The target is thioredoxin from Robertkochia: MNSVEGILFSGKNCGICTALKPKLSEVMNTYPGIDYRVVIAEEDPALAASHTVFNVPVLLILAEGREFRRYHGAFSLNEVKNDIDRLLSLMGD

The starting binder is a nanobody, numbered sequentially along its chain: QVQLVESGGGSVQAGGSLRLSCVASGDIRRIDSVGWFRQAPGKEREGVAALDILFGETYYADSVKGRFTVSLDNAKNTVYLQMNSLKPEDTALYYCAASRSYVDILEHPEEVDYWGQGTQVTVSA

In silico complex, binder last:
């Protein structure tokens, strides 16, 4: 089964996460086939560590369980969309 | 690398209009925000107008709200600033700005990654 996941690692006291979360949610809503979730790093530190996430925010895009792209801090949502579009195009071949 | 090239500046009488253009080229795939700043002689550079490319949200300095309109033509990679009802205090060097970040660049000018060379606007009484 082909699958694409998005994981946003956020934090309890993360001001830029507050700005990011609603905008990223809008982006991900345009991709109904992507399994998207938000993880509070302080509540699941083992998961964050397993993905080498030490600071928030971090967005991971996984394709079939493997990391395709990683974005940290104040990043471009245009780039995220372009990368996802390219990934989905490649998987449709 | 992104290059920003402004045009459309000039001299106009108070009450007049000008339209500035900024053509973006290079690796623009990562640009989230575009906008306009200005600097008058002896003053700090200040934000004028900005646009969030993905969501189409626009932001304006209070001093220009209702008189200036920022817009984007994605097909031409061109950002416009339509300036109406110009006043002598609008006289400044106008800079095109672009950022690879989702933040409002008027509130976070430190997040601007690329600047144009500027185009002069002079408004006479």
């Amino acid at each position: 089964m082909n699958s694409v996941e998005g994981i946003l690692f956020s934090g309890k006291n993360c001001g830029i996460c507050t700005a990011l979360k609603p905008k990223l949610s809008e982006v991900m809503n345009t991709y109904p086939g992507i399994d998207y979730r938000v993880v509070i790093a302080e509540e699941d530190p083992a998961l964050a560590a397993s993905h080498t996430v030490f600071n928030v925010p971090v967005l991971l895009i996984l394709a079939e369980g493997r990391e395709f792209r990683r974005y940290h801090g104040a990043f471009s949502l245009n780039e995220v969309k372009n990368d996802i579009d390219r990934l989905l195009s490649l998987m449709g071949d | 690398q992104v290059q920003l090239v402004e045009s459309g500046g000039g001299s106009v009488q108070a009450g007049g209009s000008l339209r500035l253009s900024c053509v973006a080229s290079g690796d623009i795939r990562r640009i989230d925000s575009v906008g306009w700043f200005r600097q008058a002689p002896g003053k700090e550079r200040e934000g004028v107008a900005a646009l969030d490319i993905l969501f189409g949200e626009t932001y304006y300095a209070d001093s220009v709200k209702g008189r200036f309109t920022v817009s984007l033509d994605n097909a031409k990679n061109t950002v416009y600033l339509q300036m109406n009802s110009l006043k002598p205090e609008d006289t400044a060097l106008y800079y095109c700005a672009a950022s690879r970040s989702y933040v409002d660049i008027l509130e976070h000018p430190e997040e601007v990654d690329y600047w144009g060379q500027g185009t002069q606007v002079t408004v006479s009484a």

Every structure here is a computer prediction, and every effect on binding is a judgement drawn from those models, not a measurement.

## Design 1

What does S101N do in the binder's CDR3? It is predicted to bind worse. Asparagine is a larger polar residue than serine, but the nanobody has no reliable placement on the target with either, so contacts cannot explain the result. The starting design remains the running best.

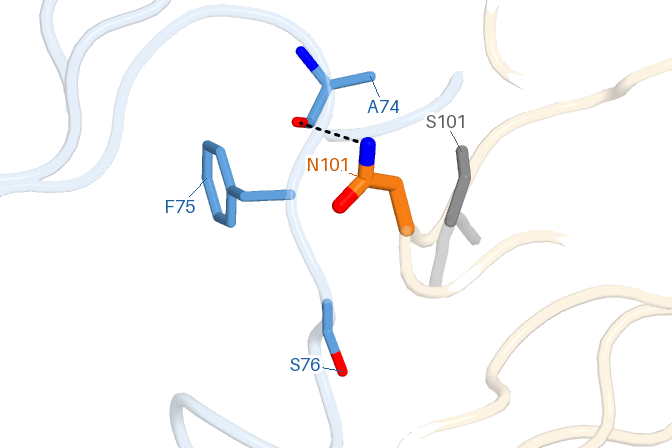
S101N near target A74, F75 and S76, with the old side chain gray, the new one orange and target residues blue. Dashes in these pictures mark polar contacts in a single prediction; the description keeps to bonds found in a majority of the models.

## Design 2

How does S99L+S101G fare in the same loop? Predicted binding is reduced, and both changes are dropped. One adds hydrophobic bulk and the other frees the backbone, but the binding position stays uncertain and neither can be singled out.

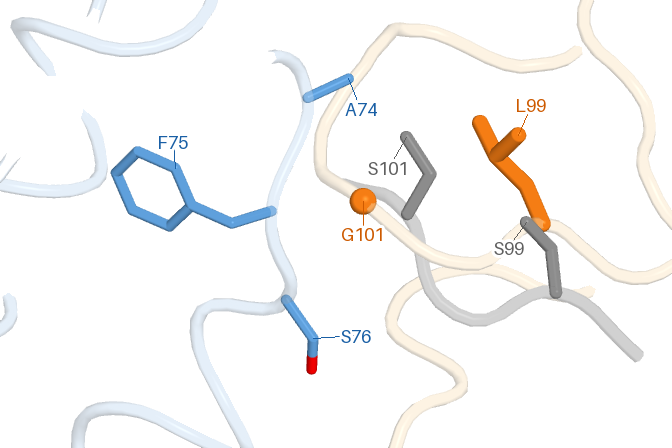
S99L+S101G with target A74, F75 and S76.

## Design 3

What follows from V103L, also in CDR3? The modelled interface improves greatly, and this becomes the running best. The nanobody now settles into a definite position, with L103 against target I16 in a helix and A74 in a loop. Leucine reaches farther than valine, which probably lets it cover this nonpolar patch.

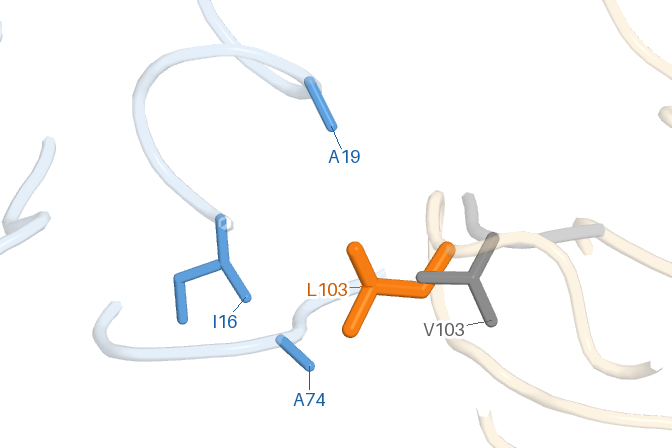
V103L with target I16, A19 and A74.

## Design 4

What is the effect of D32L in CDR1? It is predicted to be very harmful and is discarded. The binder's D32 hydrogen-bonds to target S76 and to the backbone of L77 and N78, where a loop enters a helix. Aspartate suits the exposed backbone NH groups at a helix start. Leucine cannot accept these bonds, which may be why the model no longer places the binder with confidence.

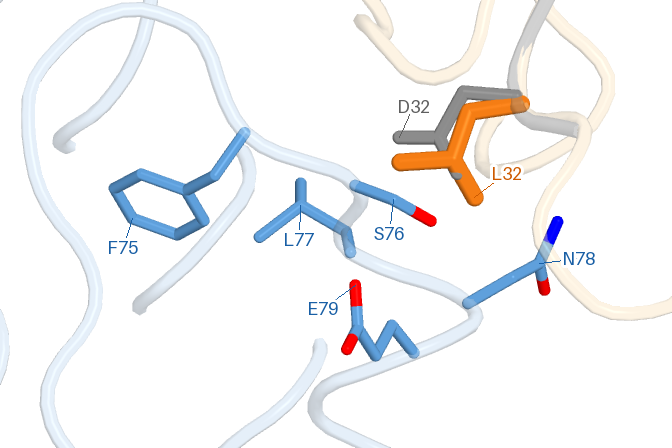
D32L, laid onto the earlier design's pose, with target F75, S76, L77, N78 and E79.

## Design 5

How does I53T+L103V, spanning CDR2 and CDR3, compare with the running best? It is predicted to bind worse and is not kept. Binder I53 only grazes target N78, whereas T53 hydrogen-bonds to it, as does D32. However, V103 has no lasting contact with the target, binder D32 and F55 lose their packing against L77, and L54 leaves K81. The new bonds apparently cannot offset the lost packing.

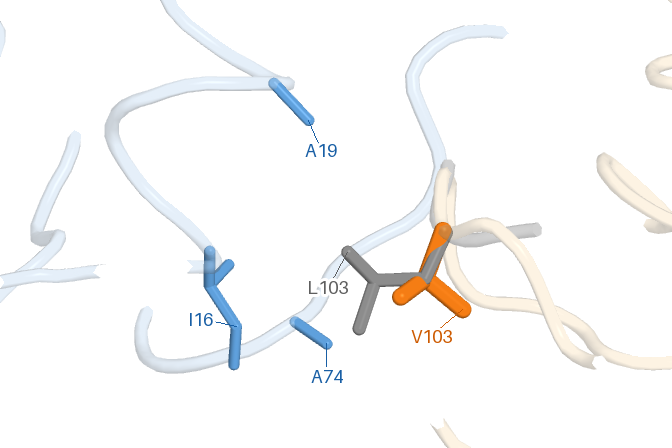
L103V with target I16, A19 and A74.

## Design 6

What happens when R100E reverses a charge in CDR3? Predicted binding is improved, making this the running best. Arginine and glutamate form the same backbone-to-backbone hydrogen bond with target S76, while binder Y102 gains contact with A19. Neither side chain has a direct partner on the target, so the benefit may come indirectly, through loop shape or overall charge.

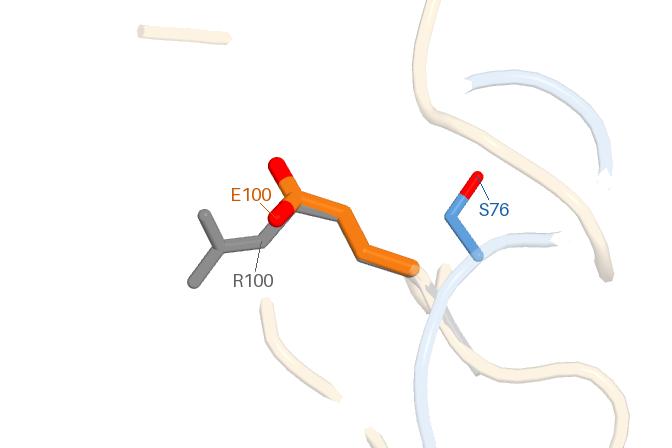
R100E with target S76.

## Design 7

Where does F55N in CDR2 leave the design? Predicted binding is essentially unchanged, and the running best keeps F55. The ring lies against target K23, E26 and L77, while asparagine only brushes the first two. Binder S101 also loses its packing with A74, and Y102 its contacts with I16 and A19. These losses cost surprisingly little, suggesting that the ring is dispensable.

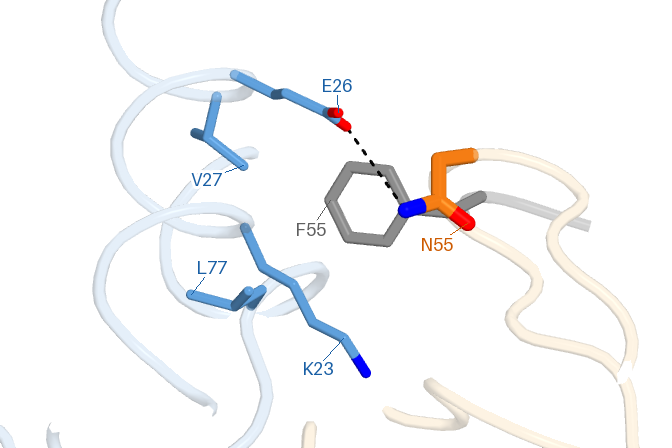
F55N with target K23, E26, V27 and L77.

## Design 8

What does S101P do to CDR3? The modelled interface deteriorates sharply, so serine stays. Both residues touch target A74, but with proline the binder loses the E100 backbone bond to S76 and the Y102 bond to the I16 backbone. Target K23 trades its salt bridge with binder D52 for one with E57, and gains contact with Y102. Proline's rigid ring probably bends the loop out of register.

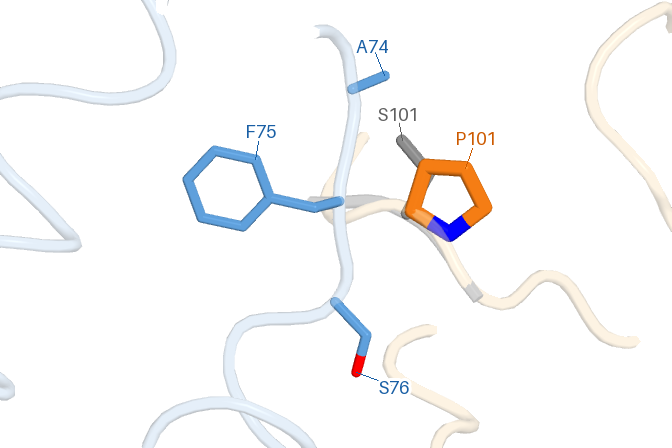
S101P with target A74, F75 and S76.

## Design 9

How does L54F play out in CDR2? This change is predicted to be harmful and is set aside. Leucine nestles against target L77, N78 and K81, while phenylalanine keeps K81 but swaps the others for V27. In CDR3, S101 loses its packing with A74, and Y102 its contacts with I16 and A19. The larger ring may shift how the whole nanobody sits.

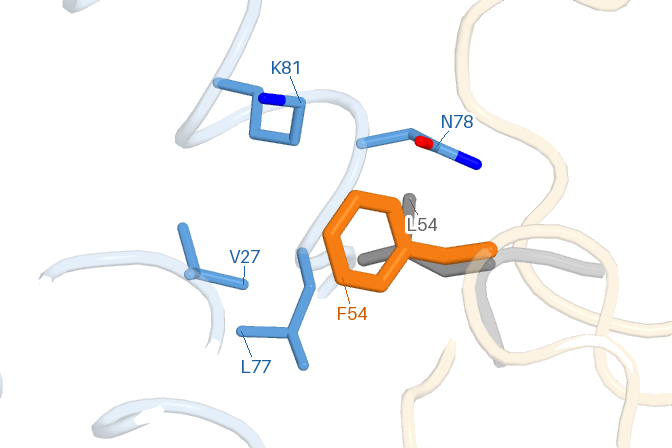
L54F with target V27, L77, N78 and K81.

## Design 10

What comes of F55D+Y102V? The pair is predicted to bind much worse, and neither change is kept. Binder D55 retains only a faint contact with target K23. Y102 spreads across A19, L20, G73, A74, F75 and L77 and hydrogen-bonds to the I16 and G73 backbones. V102 keeps the backbone bond with F75 and touches L20, K23, A74 and L77, but loses I16, A19 and G73. Binder S101 exchanges packing with A74 for a hydrogen bond. Either the smaller side chain at 102 or the new charge near target E26 could be responsible.

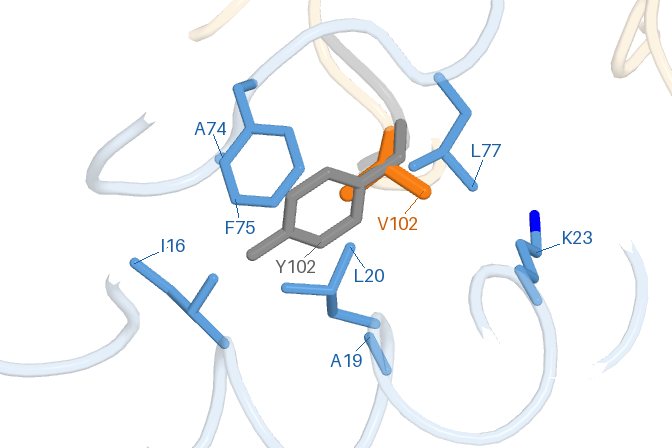
Y102V with target I16, A19, L20, K23, A74, F75 and L77.

## Design 11

What about L103V on its own? Predicted binding is greatly reduced, so leucine stays. Valine makes no stable contact where leucine meets target I16 and A74, and binder Y102 loses its bond to the I16 backbone. This mirrors Design 3 and suggests that leucine's reach also helps seat its neighbour.

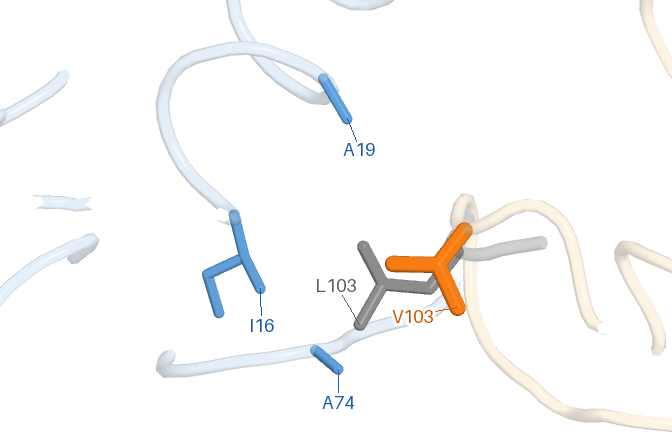
L103V with target I16, A19 and A74.

## Design 12

How does the binder respond to S101E+Y102W? The modelled interface deteriorates severely, and the running best stands. Binder S101 rests against target A74 and Y102 lies between a helix and a loop, but with both enlarged the nanobody has no dependable placement. Crowding or an ill-placed charge is plausible, though the two changes cannot be separated.

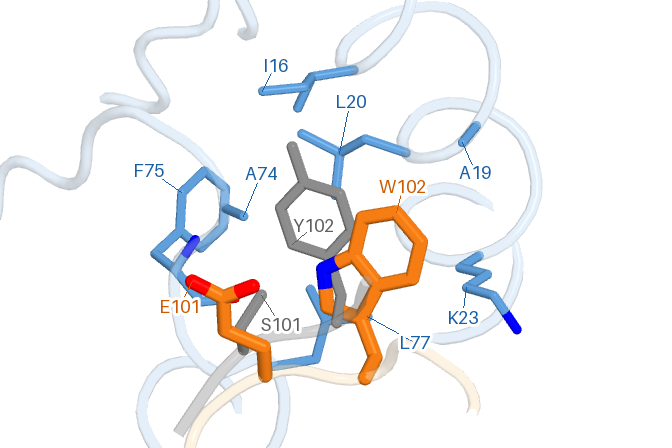
S101E+Y102W with target I16, A19, L20, K23, A74, F75 and L77.

## Design 13

What results from F55K? It is predicted to be strongly harmful and is not carried forward. Lysine forms a salt bridge with target E26 but gives up the ring's contacts with K23 and L77. Since asparagine is tolerated here, lost packing alone is an unlikely cause. A positive charge close to target K23 may be the problem.

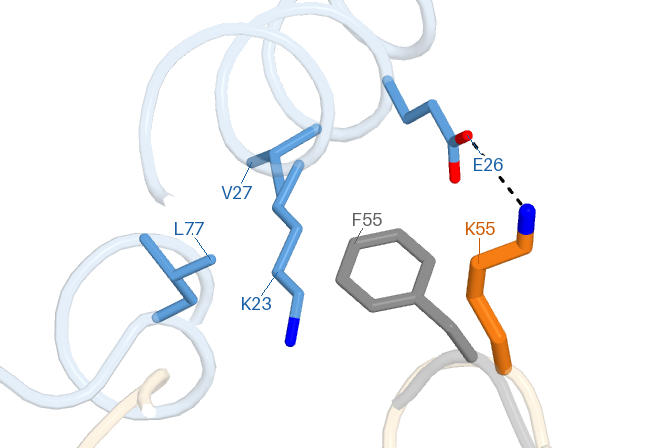
F55K with target K23, E26, V27 and L77.

## Design 14

What does D52Y do in CDR2? It is predicted to be harmless but brings no gain, so D52 stays. The aspartate's salt bridge with target K23 gives way to tyrosine lying against that lysine, and binder Y102 loses its contacts with I16 and A19. Packing along the lysine's hydrocarbon stem may substitute for the charge pair.

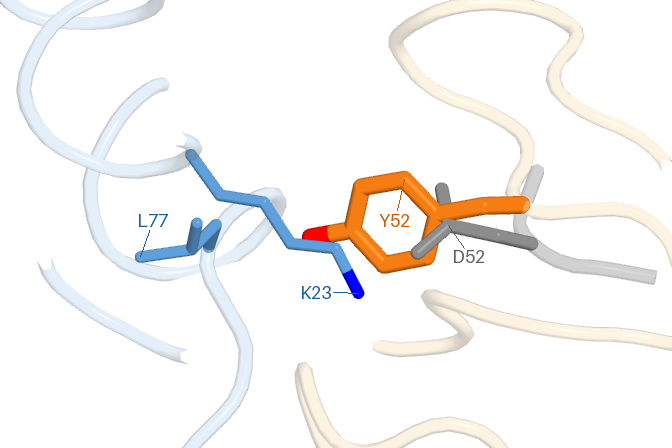
D52Y with target K23 and L77.

## Design 15

How does Y102T fare? It is predicted to bind far worse and is discarded. Of tyrosine's broad footprint, threonine keeps only the backbone hydrogen bond to target K23 and contact with L77. Binder L103 also loses I16. A short side chain seems unable to fill this largely nonpolar groove, even when it carries a hydroxyl.

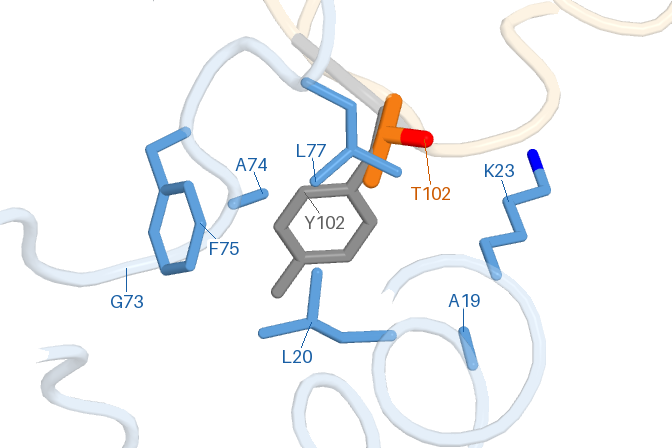
Y102T with target A19, L20, K23, G73, A74, F75 and L77.

## Design 16

What is the outcome of R30Y+Y102F, in CDR1 and CDR3? The modelled interface improves, and the pair enters the running best. Binder Y30 keeps arginine's backbone bond to target S76 and its contact with E79, and adds N82. F102 lacks the hydroxyl that bonds to the I16 and G73 backbones, but its ring sits among I16, A19, L20, A74 and L77, and its backbone bonds to K23 and F75 persist.

Elsewhere in the binder, S101 gains a bond to the A74 backbone, R29 loses its bond to N82, and L103 loses I16. The hydroxyl at 102 appears dispensable, but neither change can claim the gain alone.

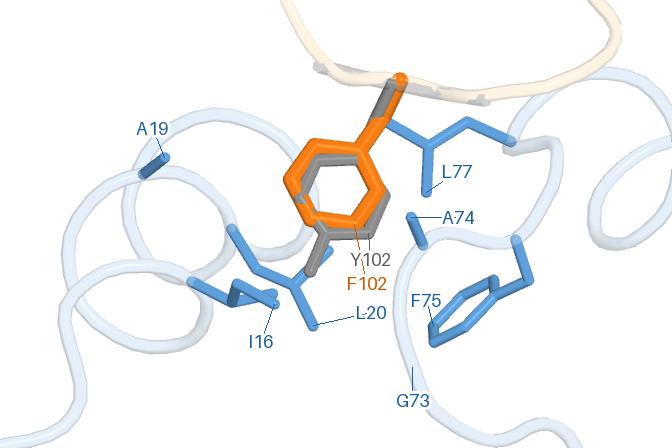
Y102F with target I16, A19, L20, G73, A74, F75 and L77.

## Design 17

What does S101G do in this setting? Predicted binding is reduced, so serine is retained. S101 rests against target A74 and hydrogen-bonds to its backbone, whereas glycine only skims A74, F75 and S76. Removing the side chain takes away that support and may leave the loop too flexible.

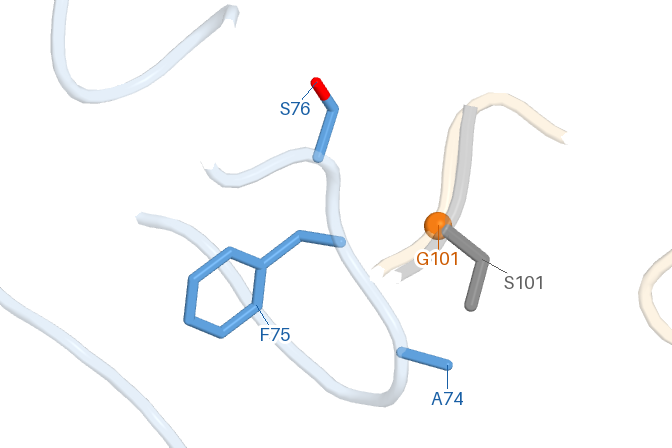
S101G with target A74, F75 and S76.

## What this target wants

The best design overall is Design 16, which carries R30Y+R100E+Y102F+V103L. Its modelled interface is confident, and it is predicted to bind far better than the start.

Its sequence is: QVQLVESGGGSVQAGGSLRLSCVASGDIRYIDSVGWFRQAPGKEREGVAALDILFGETYYADSVKGRFTVSLDNAKNTVYLQMNSLKPEDTALYYCAASESFLDILEHPEEVDYWGQGTQVTVSA

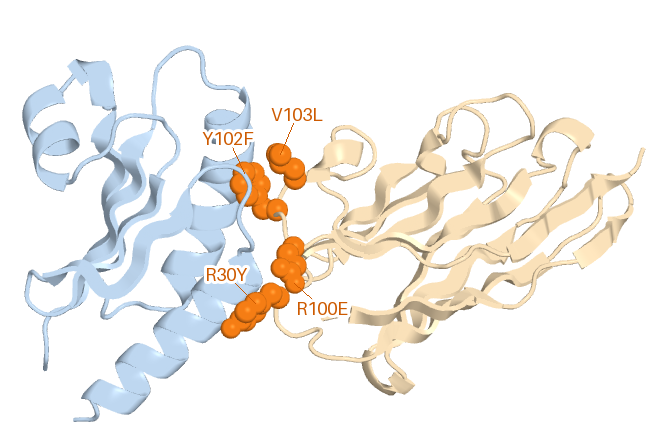
The whole final complex, with the target pale blue, the binder pale orange and side chains that differ from the start as orange spheres.

The predictions favor a binder whose CDR3 fills the groove between the target helix bearing I16, A19 and L20 and the loop from G73 to S76. Binder position 102 does best with phenylalanine or tyrosine, and 103 with leucine rather than valine. Serine at 101 and glutamate at 100 complete this stretch, which forms backbone hydrogen bonds with target F75 and S76.

In CDR1, the models favor aspartate at 32 to bond with the start of the target helix at L77 and N78. Tyrosine at 30 fits against E79 and N82, though it is tested only alongside F102. In CDR2, leucine is preferred to phenylalanine at 54, while 52 accepts aspartate or tyrosine and 55 accepts phenylalanine or asparagine.

The predictions argue against shrinking 102 or 103, putting leucine at 32, or replacing S101, especially with proline. They also disfavor lysine at 55, despite its salt bridge. Tryptophan at 102 and aspartate at 55 are suspect too, but each appears only with another change.